# Side-chain replacements in an antibody Fv against a Blautia DUF5659 protein

The target was a DUF5659 domain-containing protein from Blautia.

Target sequence: MQKKFQKAGLIKMNDLKLNKELYKYEDIILVTKVFSHLALIEVEEDNNYWKCRFKNCRYNTEQTELEFENYLIDYINSKGRKNDHL

Starting Fv, numbered sequentially along each chain: VH: QVQLVQSGAEVKKPGASVKVSCRASGYTDGVVFFSWVRQAPGQGLEWMGWILPSRGIIDYSQKLQGRVTMTTDTSTNTVYMELRTLQSDDTAVYYCARMELKVENGVAYYDKFVWGQGTTVTVSS VL: DVVMTQSPLSLPVTLGQPASISCRSSQSLVESNGNTLLNWFQQGPGQSPRRLIYKASNRDSGVPDRFSGSGSGTDFTLKISRVEAEDVGVYYCMQDLGSPWTFGGGTKVEIK

In silico complex, binder last:
């Protein structure tokens, strides 16, 4: 399965794709700041997605992407509750 | 406006621990961070760490890793900083700071950046 | 860690005259979206710090308009157009690009 041994610090970057119908740019940008201690996260627009590239991850990249999306979902849900009280 | 009230001054011996509290008064909404910053006598500001109370996400300064613990009590809007194995060079004023993470026009920034009054910790034998 | 270097260390000024404080970062503080993550704080004698400027050039709430920030990339300036007695204290730049947050060494402004 492994083709060649890679040196530490050379990690292939994977994009996290967030459907534009489900996620707003402003919410994504906020969460990138929350996660700034774990990764440098670059967001670019695609036709149907916000593409989030995770660079310089402190921990496992795939796990960091999962935690990012989970936080983003929780943040969006918590905004809905607060808006209901306003 | 949010105000931060810290616990009172402390005098400690080397090897002891200190736990400083920081209570926020006022409305708390949005994504809130607390940070701890200390200032030794006649010296500049030294960042100790920050905490996101809503998720318990924490980052500590590398210098203090292993000696510092930050905790929260969301029911009282209080954050705590505990510094263990105190030495004389830990003598400082310890500040808490609170800010809200906001995004406007696609740009993130910290809003409502406020500081507590400071807590003097003196470590002497 | 991003190293923040301030100059001068000490800045004696005459009341009513301008003051200028420099801050340099060891790497760019500009995000890909153009956002510049540089803050300025003021600490009066015996006081807690107070934020003056965020995003390099934006005055925080309640900050007098004699304070202005400028710069981009790695070089930043805080200016006081006309120094008043209440402006004495130590001024710090700080970067919040990511963790850790780092401060400059401070610039002490004194009336002379």
């Amino acid at each position: 399965m492994q083709k060649k041994f890679q040196k530490a610090g050379l990690i292939k970057m994977n994009d996290l794709k967030l459907n534009k119908e489900l996620y707003k740019y402003e919410d994504i940008i906020l969460v990138t700041k929350v996660f700034s201690h774990l990764a440098l996260i670059e967001v670019e627009e695609d036709n149907n997605y916000w593409k989030c590239r995770f660079k310089n991850c402190r921990y496992n990249t795939e796990q960091t992407e999962l935690e990012f999306e989970n936080y983003l979902i929780d943040y969006i849900n918590s905004k809905g509750r607060k808006n209901d009280h306003l | 406006q949010v105000q931060l009230v810290q616990s009172g001054a402390e005098v400690k011996k080397p090897g002891a621990s200190v736990k400083v509290s920081c209570r926020a008064s006022g409305y708390t909404d949005g994504v809130v961070f607390f940070s701890w910053v200390r200032q030794a006598p006649g010296q500049g500001l030294e960042w100790m760490g920050w905490i996101l109370p809503s998720r318990g996400i924490i980052d500590y300064s590398q210098k203090l890793q292993g000696r510092v613990t930050m905790t929260t009590d969301t029911s009282t809007n209080t954050v705590y900083m505990e510094l263990r194995t105190l030495q004389s060079d830990d003598t400082a004023v310890y500040y808490c700071a609170r800010m809200e993470l906001k995004v406007e026009n696609g740009v993130a920034y910290y809003d409502k950046f406020v500081w507590g009054q400071g807590t003097t910790v003196t470590v002497s034998s | 860690d991003v190293v923040m270097t301030q100059s001068p260390l000490s800045l004696p000024v005459t009341l009513g005259q301008p003051a200028s404080i420099s801050c340099r970062s060891s790497q760019s503080l500009v995000e890909s979206n153009g956002n510049t993550l540089l803050n300025w704080f003021q600490q009066g004698p015996g006081q807690s710090p107070r934020r003056l400027i965020y995003k390099a050039s934006n005055r925080d709430s309640g900050v007098p308009d004699r304070f202005s920030g400028s710069g981009s990339g790695t070089d930043f300036t805080l200016k006081i157009s006309r120094v008043e007695a209440e402006d004495v204290g130590v001024y710090y730049c700080m970067q919040d690009l990511g963790s850790p947050w780092t401060f400059g060494g401070g610039t002490k402004v004194e009336i002379k």

Nothing was measured in a laboratory; every structure and outcome was a computed prediction.

## VH W50L, I57F and L101M

Predicted affinity for the target was reduced after VH W50L, I57F and L101M. Leucine lost the packing that VH W50 had made against target H37, while VH F57 lay against target V34 and H37 instead of Y71. VH M101 kept its predecessor's contacts. The binder shifted, and the salt bridge from VH D59 to target R58 broke. Removing the broad tryptophan ring may have contributed, but its effect was not isolated. The starting design remained the running best.

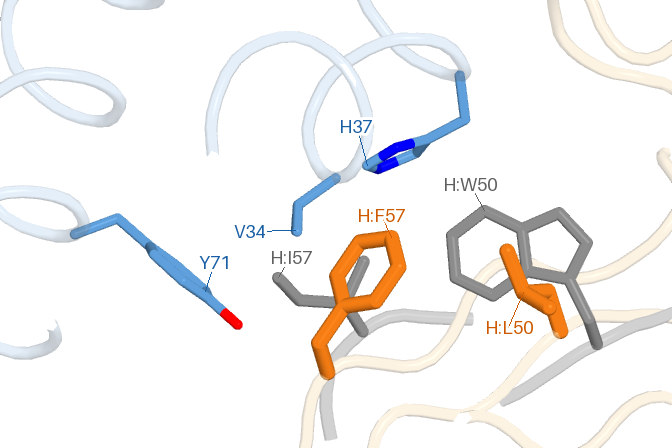
VH I57F and W50L are shown near target V34, H37 and Y71, with old side chains gray, new ones orange and target residues blue. Dashes in these pictures mark polar contacts in a single prediction; only those that persist from model to model count as bonds in the text.

## VH G30N

The sequence containing VH G30N was predicted to bind about as tightly as the running best. The glycine, in CDR-H1, had only grazed target K82, and asparagine found no lasting partner. A salt bridge appeared between VL D96 and target K33 without evident benefit, and the replacement was dropped.

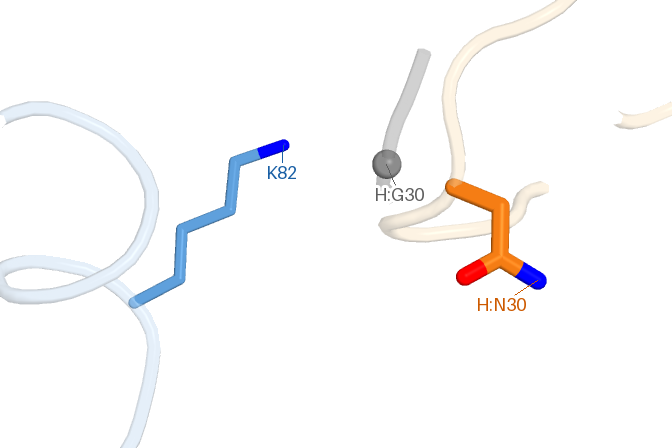
VH G30N is shown near target K82.

## VH L52E

The VH L52E mutant was a better predicted binder than the running best. Leucine, in CDR-H2, had packed against target Y71; glutamate preserved that packing and added a hydrogen bond to the same residue. Glutamate probably suited tyrosine because its methylene groups could rest on the ring while its carboxylate accepted a bond from the hydroxyl. This mutant became the running best.

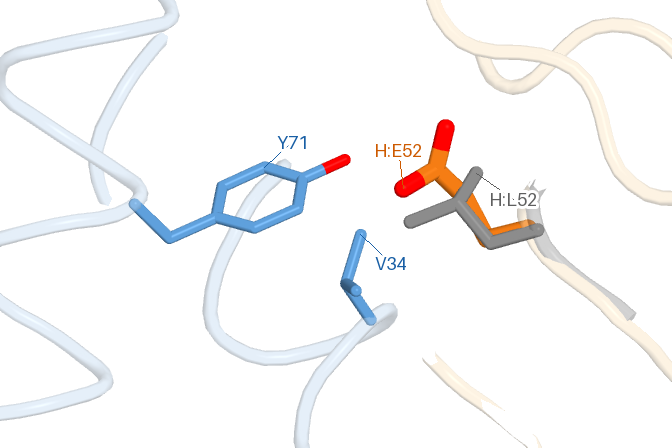
VH L52E is shown with target V34 and Y71.

## VL E31Y

With VL E31Y, the binder's modelled grip on the target stayed about the same. The glutamate, in CDR-L1, had made no persistent contact, and tyrosine merely brushed target T32, apparently too lightly to matter. The running best was unchanged.

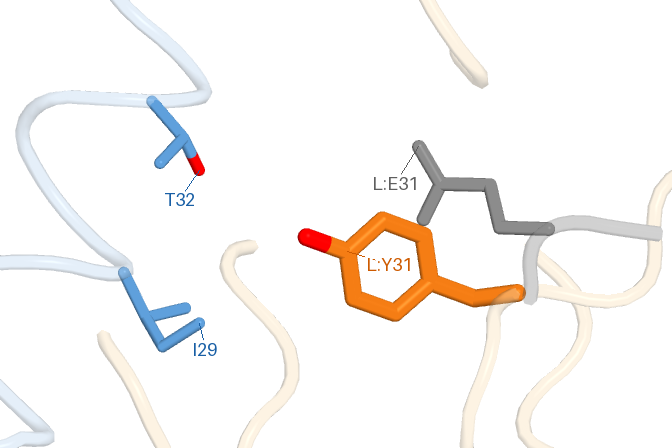
VL E31Y is shown near target I29 and T32.

## VH R55N and K112D with VL G98L

The mutant combining VH R55N, VH K112D and VL G98L showed a loss in computed affinity. VH N55 still lay against target Y71 but lacked the reach and charge for arginine's salt bridge to target D74. VH position 112 had no steady contact before or after. VL L98 lost glycine's faint contact with target S36, and VL D96 lost its backbone hydrogen bond to target K33, although VH I57 gained packing on target F35. The missing salt bridge was one plausible cause among several. None of the replacements was kept.

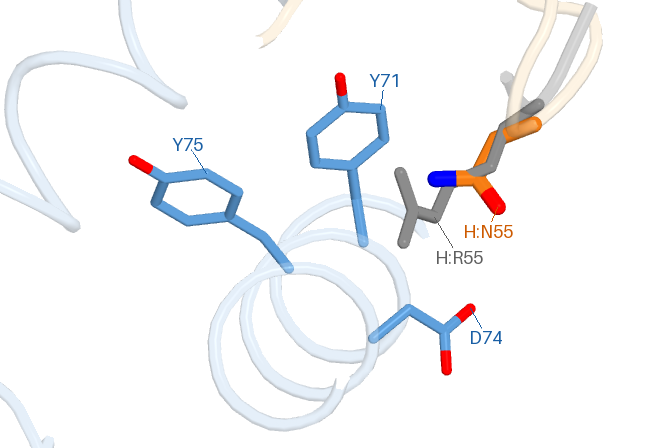
VH R55N is shown with target Y71, D74 and Y75.

## VL S99N

VL S99N left predicted binding level with the running best. Serine had just reached target H37, whereas asparagine held no contact. The binder shifted: VH V31 packed against target Y71, VH I57 met target F35, and VH I58 formed a backbone hydrogen bond to target H37. Loss of the bond between VL D96 and target K33 may have offset these gains. The replacement was set aside.

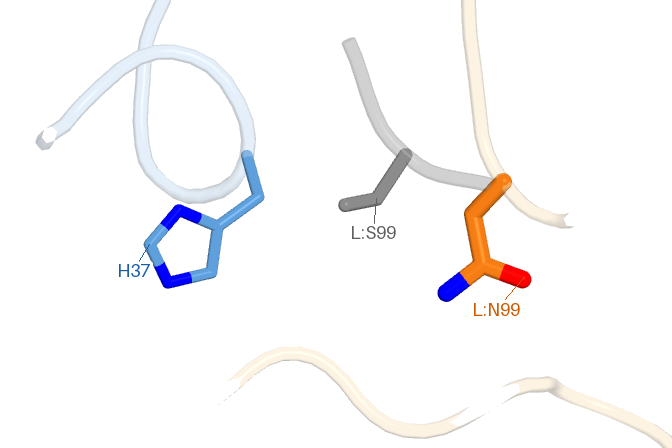
VL S99N is shown near target H37.

## VH I57R with VL L37F and D96K

Expected affinity was greatly reduced after VH I57R, VL L37F and VL D96K. Previously, VH I57 had rested on target V34 and Y71, VL L37 had grazed target K33, and VL D96 had made a backbone hydrogen bond to that lysine. The mutant could not be placed reliably on the target, so its contacts were unknown. Positive charge beside a hydrophobic patch, or beside a lysine, may have been unfavorable. The mutant was discarded.

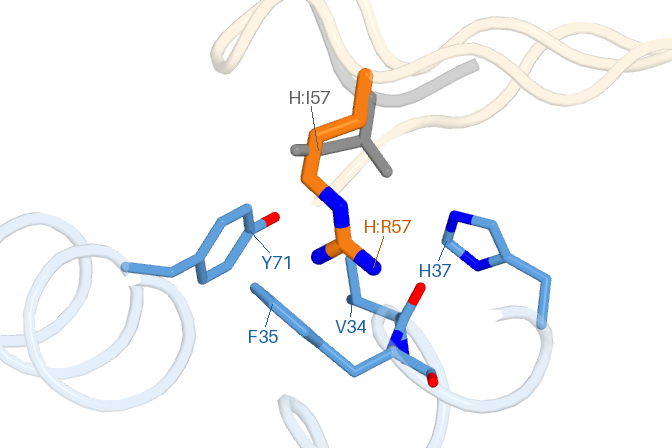
VH I57R is shown with target V34, F35, H37 and Y71, with the mutant laid onto the earlier design's pose.

## VH A108V with VL E31Y and N33Y

The sequence containing VH A108V, VL E31Y and VL N33Y was predicted to bind more tightly. In CDR-H3, the larger valine kept alanine's contact with target K33 and also reached target I29. VL Y31 now packed against target K33 and hydrogen-bonded to target T32 and to the backbone of both residues. VL position 33 remained without a steady partner. Elsewhere, VH R55 gained packing on target Y75 and a hydrogen bond to target S78, and VL L37 settled against target K33.

Because VL E31Y alone had made little difference, its new contacts probably depended on the accompanying replacements. No single change could be credited, and all three entered the running best.

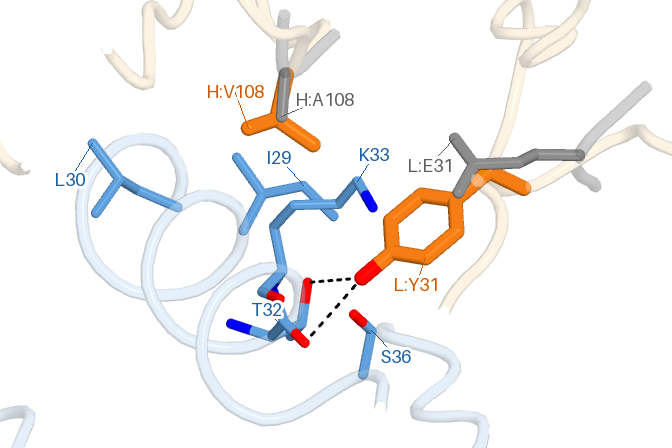
VL E31Y and VH A108V are shown with target I29, L30, T32, K33 and S36.

## VH V108R

The VH V108R mutant was a far worse predicted binder than the running best. Arginine retained the packing on target I29 and K33 and even hydrogen-bonded to target T32, but it put a positive charge close to K33. VH R55 also lost its contacts with target Y75 and S78, and VL Y31 its bond to the target T32 backbone. Repulsion and added bulk probably outweighed the new bond at a site that had accommodated alanine and valine. Valine was retained.

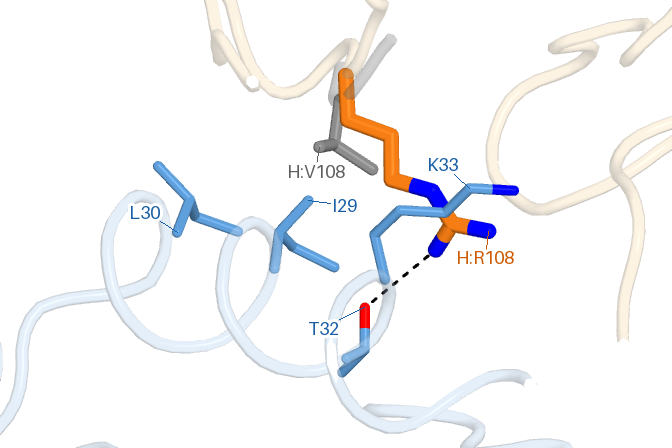
VH V108R is shown with target I29, L30, T32 and K33.

## VL G98L

With VL G98L, the binder was predicted to grip the target less well. Glycine had lightly touched target K33 and S36; leucine held neither, although VH G106 gained a backbone hydrogen bond to target E26. These contacts did not readily explain the loss. CDR-L3 may have needed glycine's small size or backbone freedom, and the running best kept it.

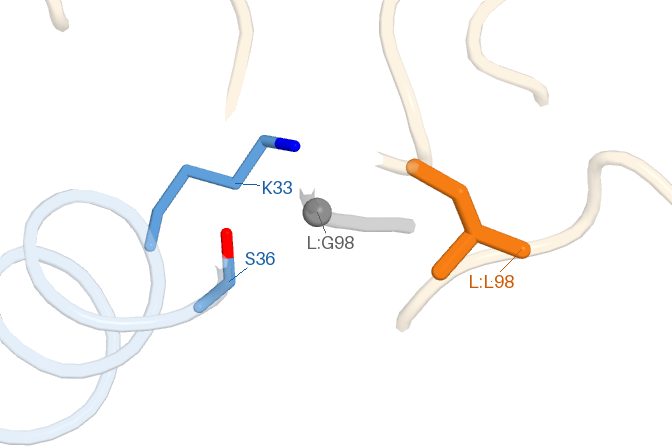
VL G98L is shown near target K33 and S36.

## VH L101V

Mutant VH L101V showed essentially no change in computed affinity. Like leucine, valine packed against target L30 and K33, suggesting that a shorter hydrophobic side chain sufficed. VL D96 gained a salt bridge to target K33, while VL Y31 and L37 stopped packing against it. Leucine stayed in the running best.

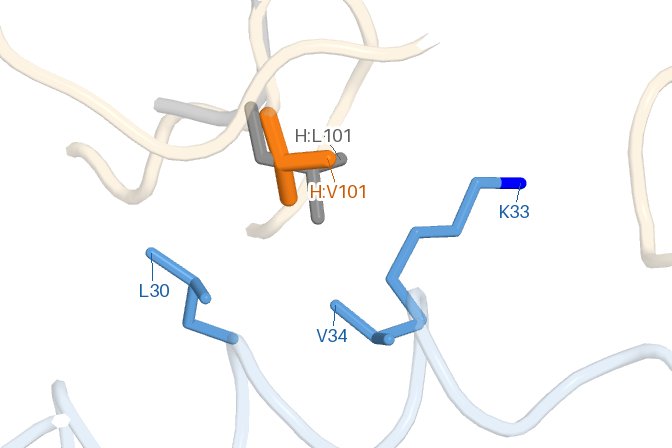
VH L101V is shown with target L30, K33 and V34.

## VH D29L with VL D96E and G98S

VH D29L, VL D96E and VL G98S together sent predicted binding far below the running best. Uncharged VH L29 lost aspartate's salt bridge to target K82. VL E96 kept the backbone hydrogen bond to target K33 and added a salt bridge, while VL S98 lost glycine's light contacts. The binder shifted, and VH R55 lost its packing on target D74 and Y75 and its bond to S78. The new ion pair apparently could not compensate, and the mutant was dropped.

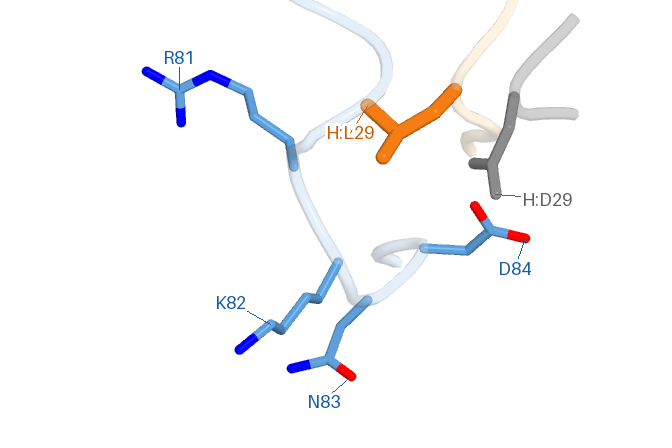
VH D29L is shown near target R81, K82, N83 and D84.

## VH D29T, V31D and F33L

Modelled affinity fell sharply after VH D29T, V31D and F33L. Threonine lost the salt bridge to target K82. Aspartate only skimmed target Y75, where valine had packed against both L30 and Y75, and leucine lost phenylalanine's contact with target V34. Contacts formed elsewhere, including bonds from VL to the target backbone at I41 and V43, but VH E52 and R55 lost their hydrogen bonds to target Y71 and S78, respectively. Stripping CDR-H1 of both charge pairing and hydrophobic packing was the likely cause. Nothing was carried forward.

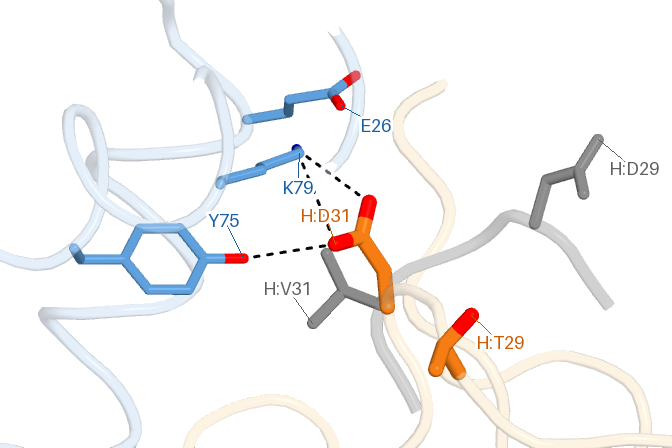
VH V31D and D29T are shown with target E26, Y75 and K79, with the old binder laid onto the new pose.

## VH R55T and Y110D with VL G98E

The sequence containing VH R55T, VH Y110D and VL G98E was expected to bind much more loosely. VH R55 had engaged target Y71, D74, Y75 and S78, VH Y110 had lain against target K33, and VL G98 had grazed target K33 and S36. No reliable arrangement emerged for the mutant complex. The shorter VH side chains probably could not reproduce those contacts, and losing the glycine may have added to the cost. The running best stood.

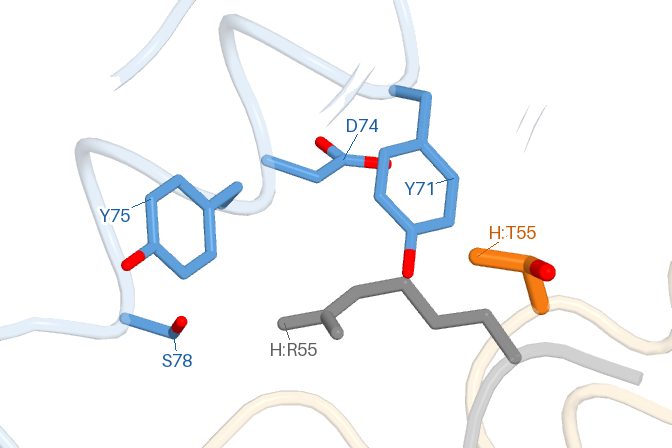
VH R55T is shown with target Y71, D74, Y75 and S78.

## VH E52R and I58L with VL L97F

The mutant carrying VH E52R, VH I58L and VL L97F was a much poorer predicted binder than the running best. VH R52 still hydrogen-bonded to target Y71 and added a salt bridge to target D84. VH position 58 remained marginal. VL F97 went from leucine's glancing contacts to packing on target L40 and a backbone hydrogen bond to target K33. However, VH R55 lost packing on target D74 and Y75, as did VH I57 on target V34. That packing may have mattered more than the additions, though the contacts did not clearly explain so large a loss. The mutant was discarded.

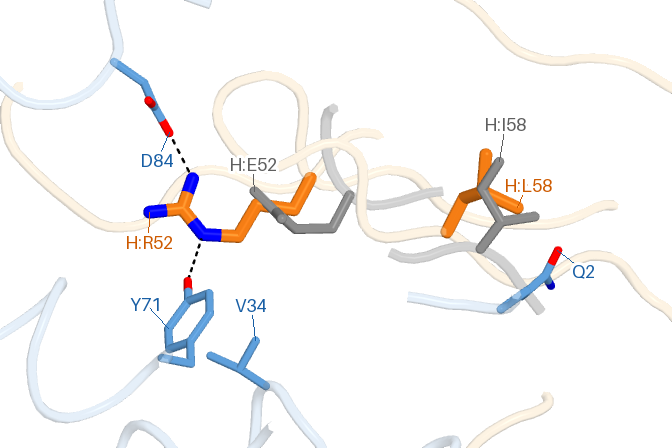
VH E52R and I58L are shown with target Q2, V34, Y71 and D84.

## The final design: VH L52E and A108V with VL E31Y and N33Y

The overall best design carried these four replacements. Its interface was modelled with confidence, and its predicted binding was far better than that of the starting Fv.

Final sequence: VH: QVQLVQSGAEVKKPGASVKVSCRASGYTDGVVFFSWVRQAPGQGLEWMGWIEPSRGIIDYSQKLQGRVTMTTDTSTNTVYMELRTLQSDDTAVYYCARMELKVENGVVYYDKFVWGQGTTVTVSS VL: DVVMTQSPLSLPVTLGQPASISCRSSQSLVYSYGNTLLNWFQQGPGQSPRRLIYKASNRDSGVPDRFSGSGSGTDFTLKISRVEAEDVGVYYCMQDLGSPWTFGGGTKVEIK

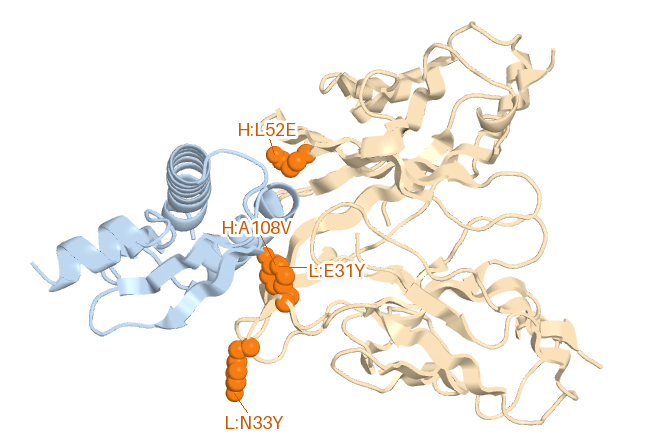
The whole final complex is shown with the target pale blue, the binder pale orange and the side chains that differ from the start as orange spheres.

## What the predictions favored

Along the target helix bearing I29, L30, K33 and V34, the predictions favored hydrophobic and aromatic side chains: VH V31, F33, I57, V103, V108 and Y110, with leucine or valine at VH 101. Target K33 was held largely through packing, including by VL Y31 and L37, and through a backbone hydrogen bond with VL D96. Adding a salt bridge to it never coincided with a gain. Nearby, VH W50 supplied an aromatic face for target H37.

Polar positions called for matched partners: VH E52 to hydrogen-bond with target Y71, the long, basic VH R55 for target D74 and S78, and acidic VH D29 and D59 for target K82 and R58, respectively. Of these, only VH E52 was tested in isolation.

The clearest things to avoid were positive charge at VH 108, beside target K33, and bulk in place of VL G98. The predictions also disfavored combinations that removed the existing salt bridges or hydrophobic packing, even when new contacts formed elsewhere.